User: The target is ADP-ribose pyrophosphatase from Erysipelotrichaceae.

Target sequence: METKIKSTAIFNGKVIRVTKDEVKTDNGITAVRECVYANGGVAILAFIEKKLLLVKQYRYVVGEETIEIPAGKIELGEDLKLCALRELEEETGYGAKQIEKIISFYPTPGFCGEELHIFLAQQLYKLPHPKAMDEDECIEVMLIDPNEAYQMIQQGIIKDSKTIIAIQQALLEQWKGETSC

Starting minibinder sequence: MSEVVREMMRAVQELAERSQDAEKLHRAYWIIRELAEEGGKDRRKIAEAIRILSELAREVEEEERRRAQ

This is the structural model for those sequences.
Amino acid sequence: METKIKSTAIFNGKVIRVTKDEVKTDNGITAVRECVYANGGVAILAFIEKKLLLVKQYRYVVGEETIEIPAGKIELGEDLKLCALRELEEETGYGAKQIEKIISFYPTPGFCGEELHIFLAQQLYKLPHPKAMDEDECIEVMLIDPNEAYQMIQQGIIKDSKTIIAIQQALLEQWKGETSC
Amino acid sequence: MSEVVREMMRAVQELAERSQDAEKLHRAYWIIRELAEEGGKDRRKIAEAIRILSELAREVEEEERRRAQ
């Protein structure tokens, strides 16, 4: 356990908050911790006609387009299940009759405290009046066979951590959209 | 945001922890969010949201009773 001695605010933005903390470690040493805080997010593993529901978008920080499962930020005080349903609709126009959290993880706990939550959505249906995406978002919906998606991970085409976890979990559990023959 | 919309938002958030009816949860949540954005005055949307919330509450209470038996 480490005890905070002093915390200095460095940046307070819309998405992240950054501090520089002095802490006392378990062995009594004073150390500096560079800390990033964010509300975290939800992501949705879903299938349409046995294909993975994915989105393609540009990610400024890495400077390239990525292929990801639909995902979005948790709003303050928002229930995770409601967040997953909202983000699924906003990015794809679909609702789901069944949705459950399957895994939670820290993408980068060495300095960032955000947690991501992957939900499995089943029995998708189109919503009659889906909310439009924000003006600054340009998201393309894709349907990819799960075995092809796995090959894309191995080829370095899919690099997003929550998406890699979701694809691998789906194949391990043989969830909807996988055909055994 | 009106007090009614605020109470409906609290109710749907609480029901989400207890309900497995994703379709009704999604529908209720969307209507309540629309009401919050629009100032909370569309009486038809208010009535529909209340109806869905009431159905969700009854379903949750029945399921919890069944599990307690």

Advisor: All structures and binding effects discussed here are computed, not measured.

User: Should E23M+L25M+R33Y be avoided? On the binder's second helix, Glu23 rests against target Tyr125, Leu25 grazes Lys81, Leu82 and Leu85, and Arg33 forms a salt bridge with Glu75, close to Arg86 and Lys131.

Advisor: Yes, predicted binding drops sharply, and no reliable complex emerges. Tyrosine cannot replace the salt bridge, which may matter, but any of the mutations could be responsible.

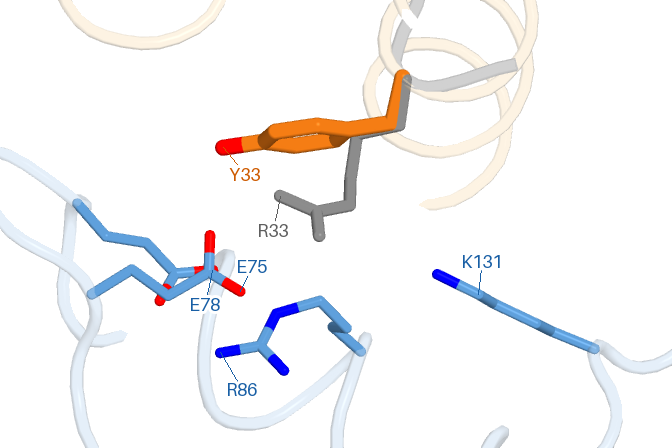
R33Y overlaid on the baseline pose near target Glu75, Glu78, Arg86 and Lys131, with the old side chain gray, the new one orange and the target blue. These views use one predicted model apiece and draw its polar contacts as dashes; the text counts only contacts that most of the models share.

User: How would A16L+E17D+R33E change engagement? Besides Arg33, it replaces two first-helix residues: Ala16, which nestles against target Asp79 and Leu82 and hydrogen-bonds through its backbone to Lys81, and Glu17, near the like-charged Asp79.

Advisor: It greatly weakens predicted engagement, leaving the binder's placement uncertain. Leucine may crowd a tight spot, while binder Glu33 would face the target's negative Glu75.

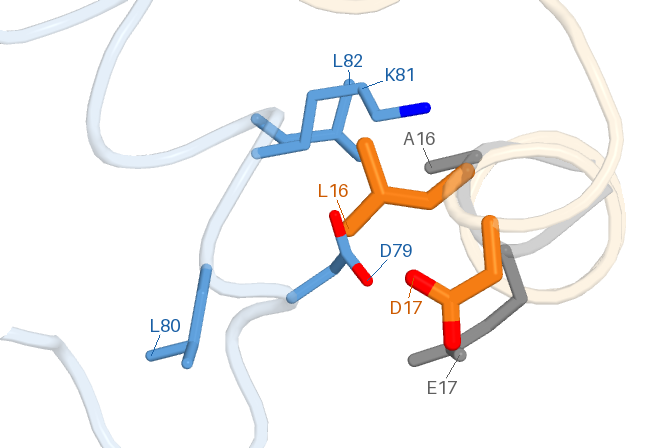
A16L and E17D overlaid on the baseline pose near target Asp79, Lys81 and Leu82.

User: What's A16K+E23M+R33E likely to do? These binder positions meet target Asp79 and Leu82, Tyr125, and Glu75, respectively.

Advisor: Likely diminish binding severely, with no convincing complex predicted. Bulk at 16 and charge reversal at 33 are again suspects, though neither is isolated.

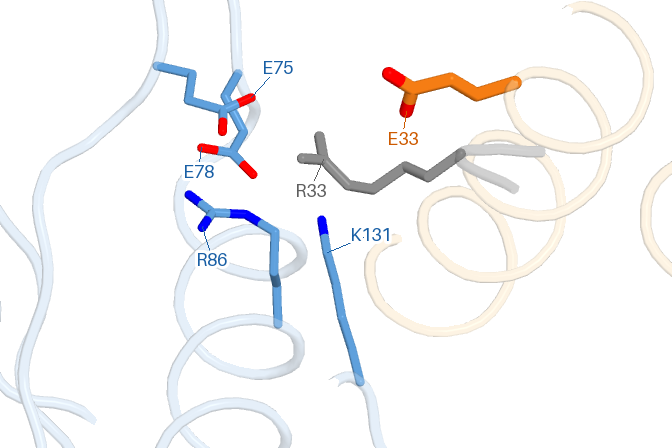
R33E overlaid on the baseline pose near target Glu75, Arg86 and Lys131.

User: Give me a call on V12Y: keep, cut, or indifferent? Binder Val12, in the first helix, leans on target Leu82.

Advisor: Cut; predicted binding worsens greatly, and the model cannot settle on a pose. Valine offers a compact hydrophobic contact, and tyrosine's ring probably needs more room.

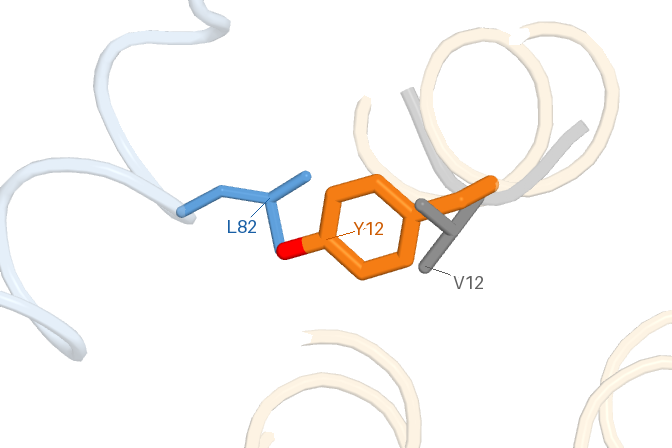
V12Y overlaid on the baseline pose beside target Leu82.

User: Should Q13N be avoided? The neighboring Gln13 hydrogen-bonds to the backbone of target Asp79 and touches Leu82.

Advisor: No, it boosts predicted binding and becomes the baseline. Asn13 retains the hydrogen bond but leaves Leu82. The contacts alone don't explain the gain; perhaps the shorter amide fits this target loop with less strain.

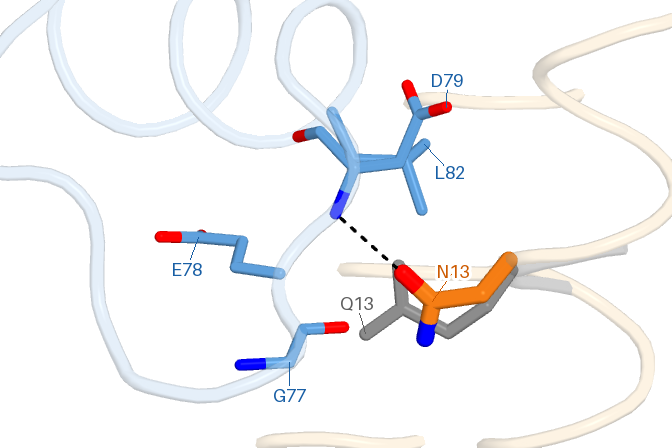
Q13N near target Gly77, Glu78, Asp79 and Leu82.

User: How would L56I change engagement? Binder Leu56, in the third helix, has no lasting contact with the target.

Advisor: It leaves predicted engagement about the same, so the baseline stands. Isoleucine also stays off the interface, and is presumably similar enough to preserve the fold.

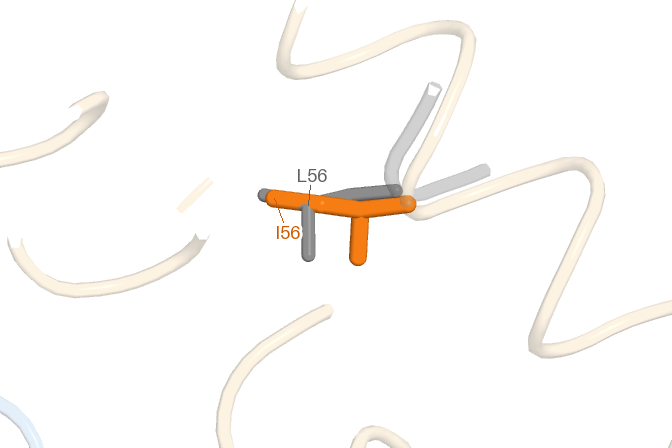
L56I, with no target residue close enough to draw.

User: What's A16R likely to do to binding? Ala16 sits snugly against target Asp79, Lys81 and Leu82.

Advisor: Likely diminish it drastically; no dependable pose is predicted. Arginine could in principle pair with Asp79, but this lone mutation suggests there is too little space, consistent with the leucine and lysine variants.

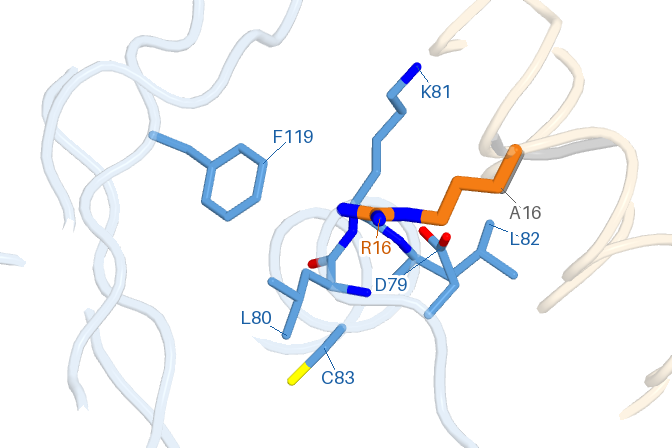
A16R overlaid on the baseline pose near target Asp79, Lys81, Leu82 and Phe119.

User: Keep, cut, or indifferent on A22F? Ala22, early in the binder's second helix, lies against target Leu85, Lys97 and Gln98.

Advisor: Cut; predicted binding worsens. Phe22 additionally reaches target Lys81 and Ile99, but binder Ser19 loses its backbone hydrogen bond to Lys81, and binder Trp30 trades its hydrogen bond to Glu89 for packing. The ring may wedge the helix out of position.

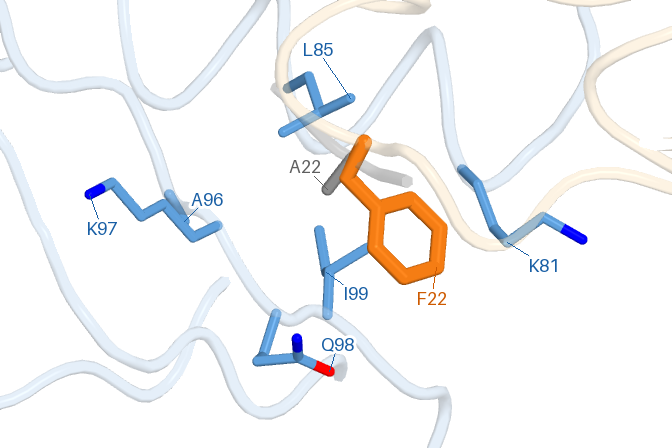
A22F near target Lys81, Leu85, Lys97, Gln98 and Ile99.

User: Should N13V be avoided? Asn13 hydrogen-bonds to the target's Asp79 backbone.

Advisor: Yes, predicted binding drops. Val13 touches Asp79 without bonding to it, and binder Ala16 loses its contact there. This loop seems better served by a short polar side chain.

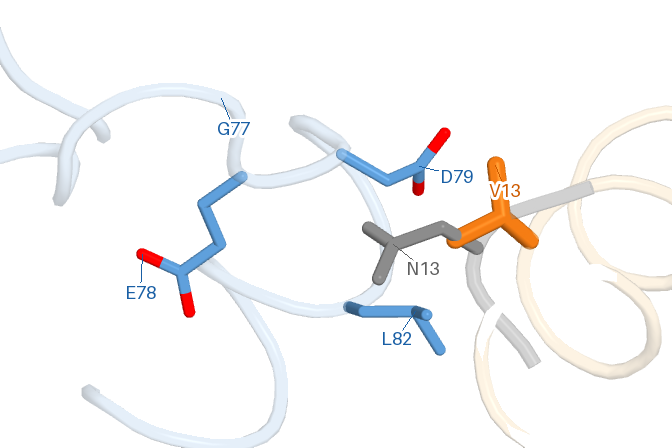
N13V near target Glu78, Asp79 and Leu82.

User: How would A22S+R33L+E37Y change engagement? Ala22 tucks against target Leu85, Lys97 and Gln98, while along the same helix Arg33 and Glu37 form salt bridges with target Glu75 and Lys131.

Advisor: It weakens predicted engagement markedly, with no credible docking. Removing both charge pairs is a plausible cause, though serine's polarity beside Leu85 could contribute.

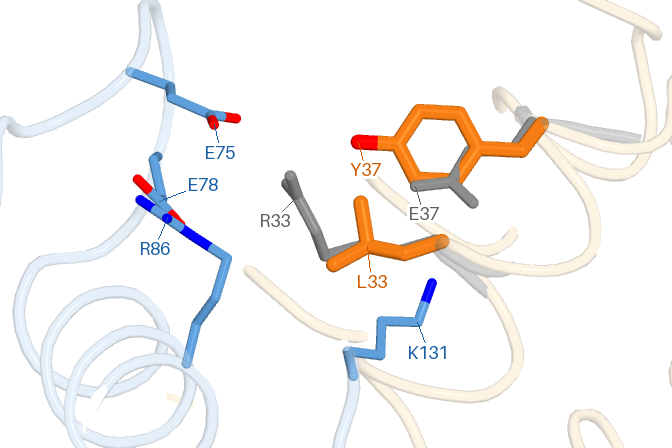
R33L and E37Y overlaid on the baseline pose near target Glu75, Arg86 and Lys131.

User: What's A16L+A22G+L25I likely to do? Binder Ala16 and Leu25 both touch target Leu82, and Ala22 touches Leu85.

Advisor: Likely diminish binding greatly; the predicted placement is unreliable. Leucine may overfill position 16, and glycine removes a packing methyl and tends to loosen helices, but the effects can't be separated.

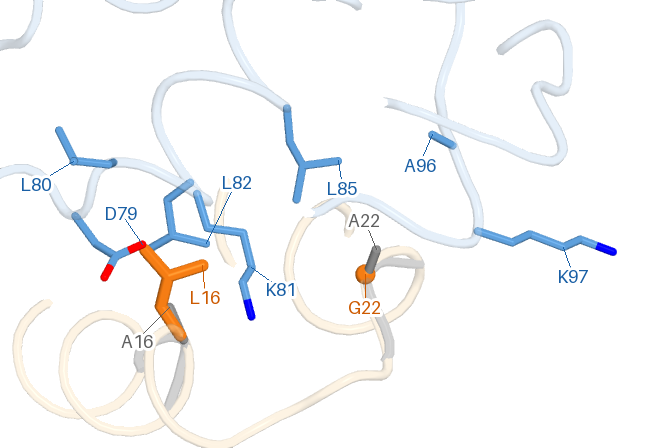
A16L and A22G overlaid on the baseline pose near target Asp79, Leu82, Leu85 and Lys97.

User: What's your call on N13T+A16G+Y29F? Asn13 and Ala16 meet target Asp79. Tyr29, on the second helix, hydrogen-bonds to target Glu78 and lies against Leu82 and Arg86.

Advisor: Cut; predicted binding is much worse, without a trustworthy pose. Phenylalanine lacks the hydroxyl for Glu78, glycine offers no side chain to pack, and threonine may miss Asp79. Any could contribute.

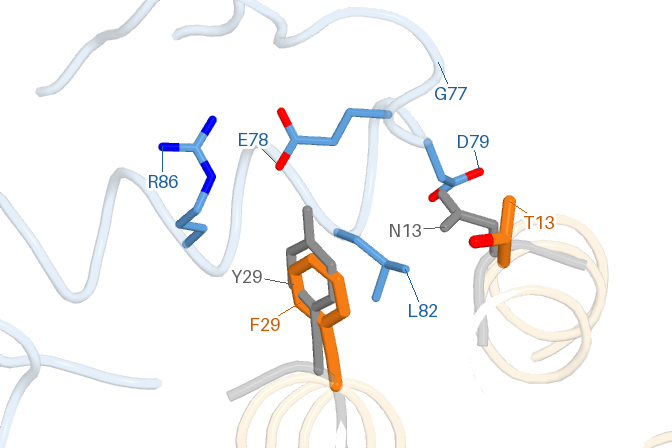
Y29F and N13T near target Glu78, Asp79, Leu82 and Arg86.

User: Should A16S be avoided? Ala16's methyl touches target Asp79 and Leu82, and its backbone bonds to Lys81.

Advisor: Not necessarily; it's predicted to be neutral, and the baseline stays. Ser16 keeps the Lys81 and Leu82 contacts and hydrogen-bonds to Asp79. Serine seems small enough to fit, but its new bond may be offset, since binder Asn13 and Trp30 lose theirs to Asp79 and Glu89.

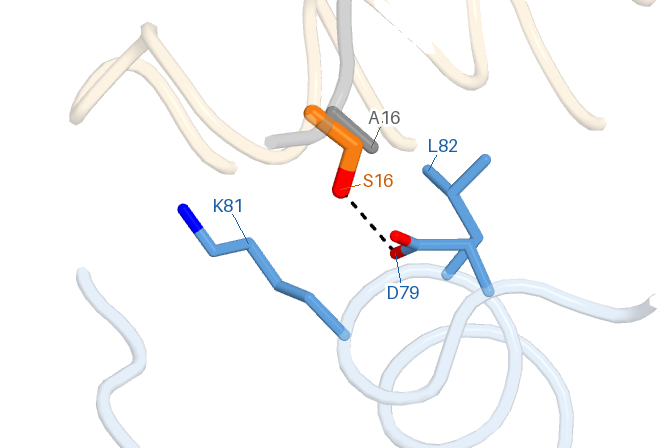
A16S near target Asp79, Lys81 and Leu82.

User: How would H26Q change engagement? His26, midway along the binder's second helix, presses on target Leu85 and Glu89 and hydrogen-bonds to Glu89.

Advisor: It weakens predicted engagement substantially. Gln26 still touches Leu85 and bonds to the target backbone at Leu85 and Ala96, but abandons Glu89. Those bonds apparently cannot replace a ring that both packs and bonds to the carboxylate.

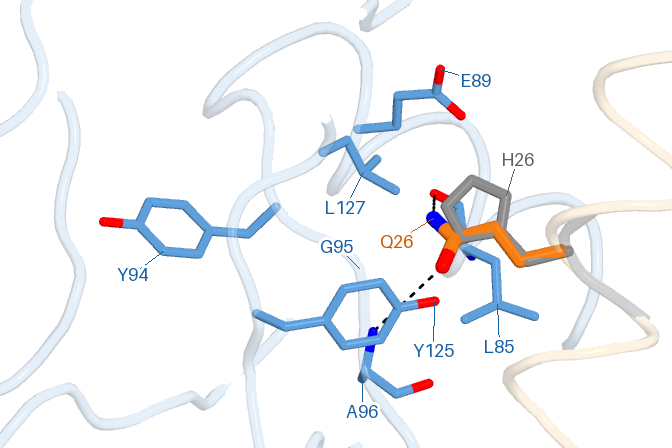
H26Q near target Leu85, Glu89 and Ala96.

User: What's Y29Q likely to do? Tyr29 spans target Leu82 and Arg86 while hydrogen-bonding to Glu78.

Advisor: Likely diminish binding steeply, with no well-defined complex predicted. Glutamine can hydrogen-bond but probably lacks the ring's reach and flat packing surface.

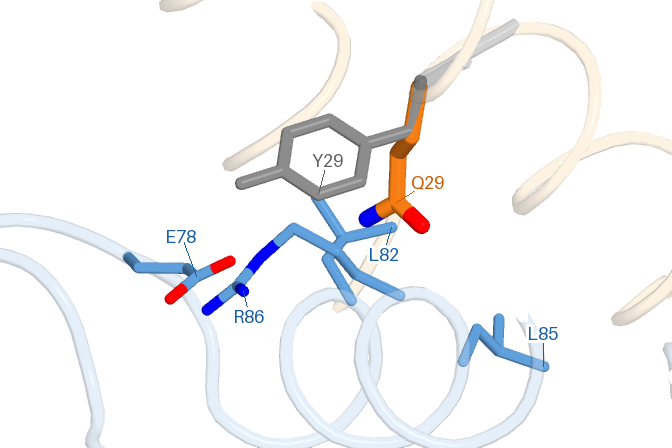
Y29Q overlaid on the baseline pose near target Glu78, Leu82 and Arg86.

User: Keep, cut, or indifferent on E17Q+R27A+W30R? Glu17 sits near the target's negative Asp79. On the second helix, Arg27 makes no consistent contact, while Trp30 hydrogen-bonds to target Glu89 and touches Lys131.

Advisor: Keep; predicted binding improves, and all three mutations join Q13N in the baseline. Arg30 packs and forms a salt bridge with Glu89, and hydrogen-bonds to the target's His129 backbone. Gln17 only brushes Asp79, and Ala27 stays clear. A new charge pair and less repulsion could both help, but no mutation can be credited alone.

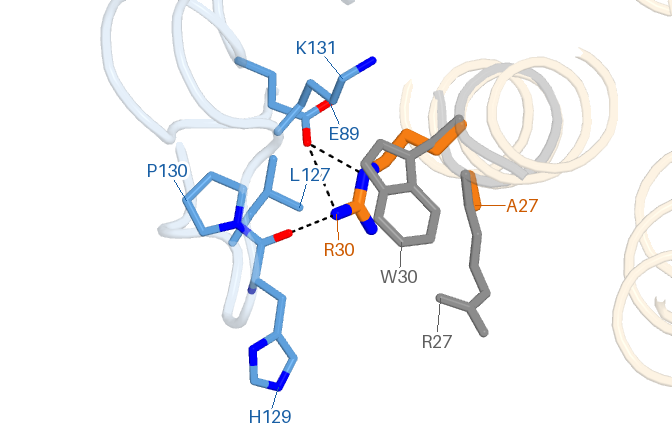
W30R and R27A near target Glu89, His129 and Lys131.

User: Should N13I+H26W+E37Q be avoided? Binder Asn13 and His26 hydrogen-bond to target Asp79 and Glu89, respectively, and Glu37 pairs with Lys131.

Advisor: Yes, predicted binding drops. Ile13 only packs against Asp79, Trp26 spreads over target Leu85, Arg86, Glu89 and Leu127 without hydrogen bonding, and Gln37 loses contact. Binder Ala22 gains a backbone bond to Lys97, but Arg30 loses its salt bridge and Ala16 leaves Asp79. The lost polar interactions seem to outweigh the additions.

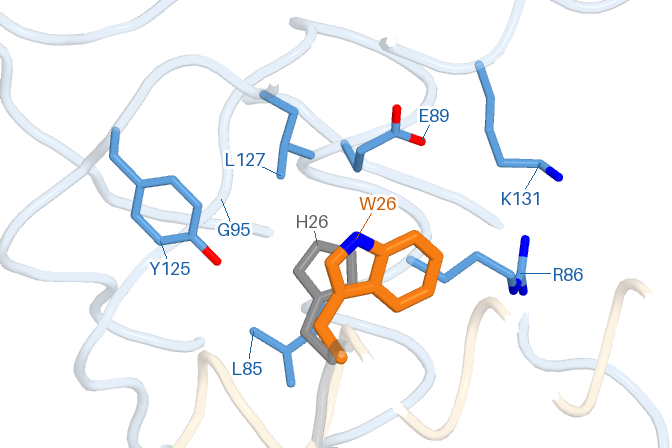
H26W near target Leu85, Arg86, Glu89 and Leu127.

User: How would Q17R+S19K+H26S change engagement? Gln17 skims target Asp79, Ser19 in the binder's loop bonds through its backbone to Lys81, and His26 holds Leu85 and Glu89.

Advisor: It weakens predicted engagement greatly. Arg17 and Lys19 add no contacts, and Ser26 bonds to Glu89 but no longer packs. Binder Ala22 gains a backbone bond to Lys97 while leaving Gln98, and Arg30 loses its Glu89 packing and His129 bond. Removing histidine's ring may be the main cost, though the other mutations could share the blame.

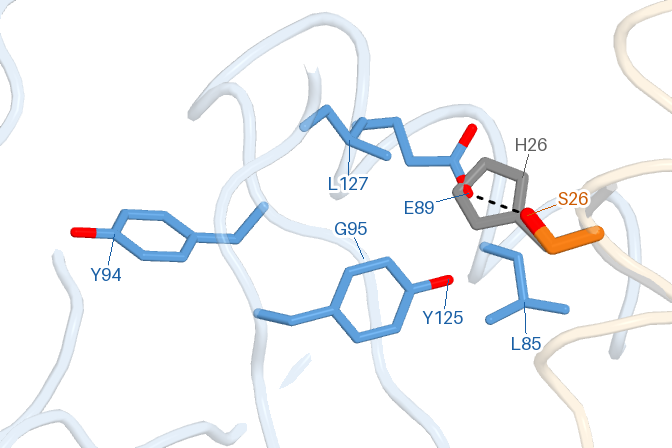
H26S near target Leu85, Glu89 and Leu127.

User: Which design is best overall?

Advisor: The baseline carrying Q13N+E17Q+R27A+W30R. It has a confidently modelled interface and is predicted to bind far better than the starting design.

Final sequence: MSEVVREMMRAVNELAQRSQDAEKLHAAYRIIRELAEEGGKDRRKIAEAIRILSELAREVEEEERRRAQ

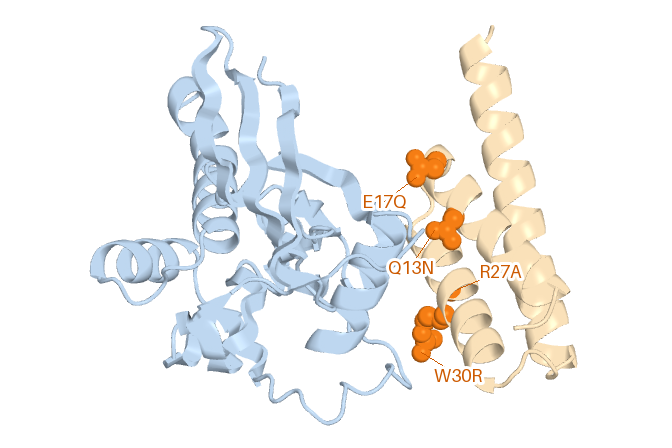
The whole final complex, with the target pale blue, the binder pale orange and side chains that differ from the start as orange spheres.

User: What does this target want from a binder?

Advisor: The predictions favor close packing around target Leu82 and Leu85, bordered by polar contacts. On the binder's first helix, that means compact Val12, a short amide at 13 for the Asp79 backbone, and alanine or serine at 16. On the second, they favor small Ala22, His26 to pack on Leu85 and bond to Glu89, and Tyr29 to cover Leu82 and reach Glu78.

They also favor complementary charges, although these positions change only in combined variants: Arg30 for target Glu89, Arg33 for Glu75, Glu37 for Lys131, and neutral Gln17 near Asp79.

They argue against bulk at 12, 16 or 22, a hydrophobic residue at 13, and replacing His26 or Tyr29. Touching more of the target is not enough when it disrupts the existing hydrogen bonds and salt bridges.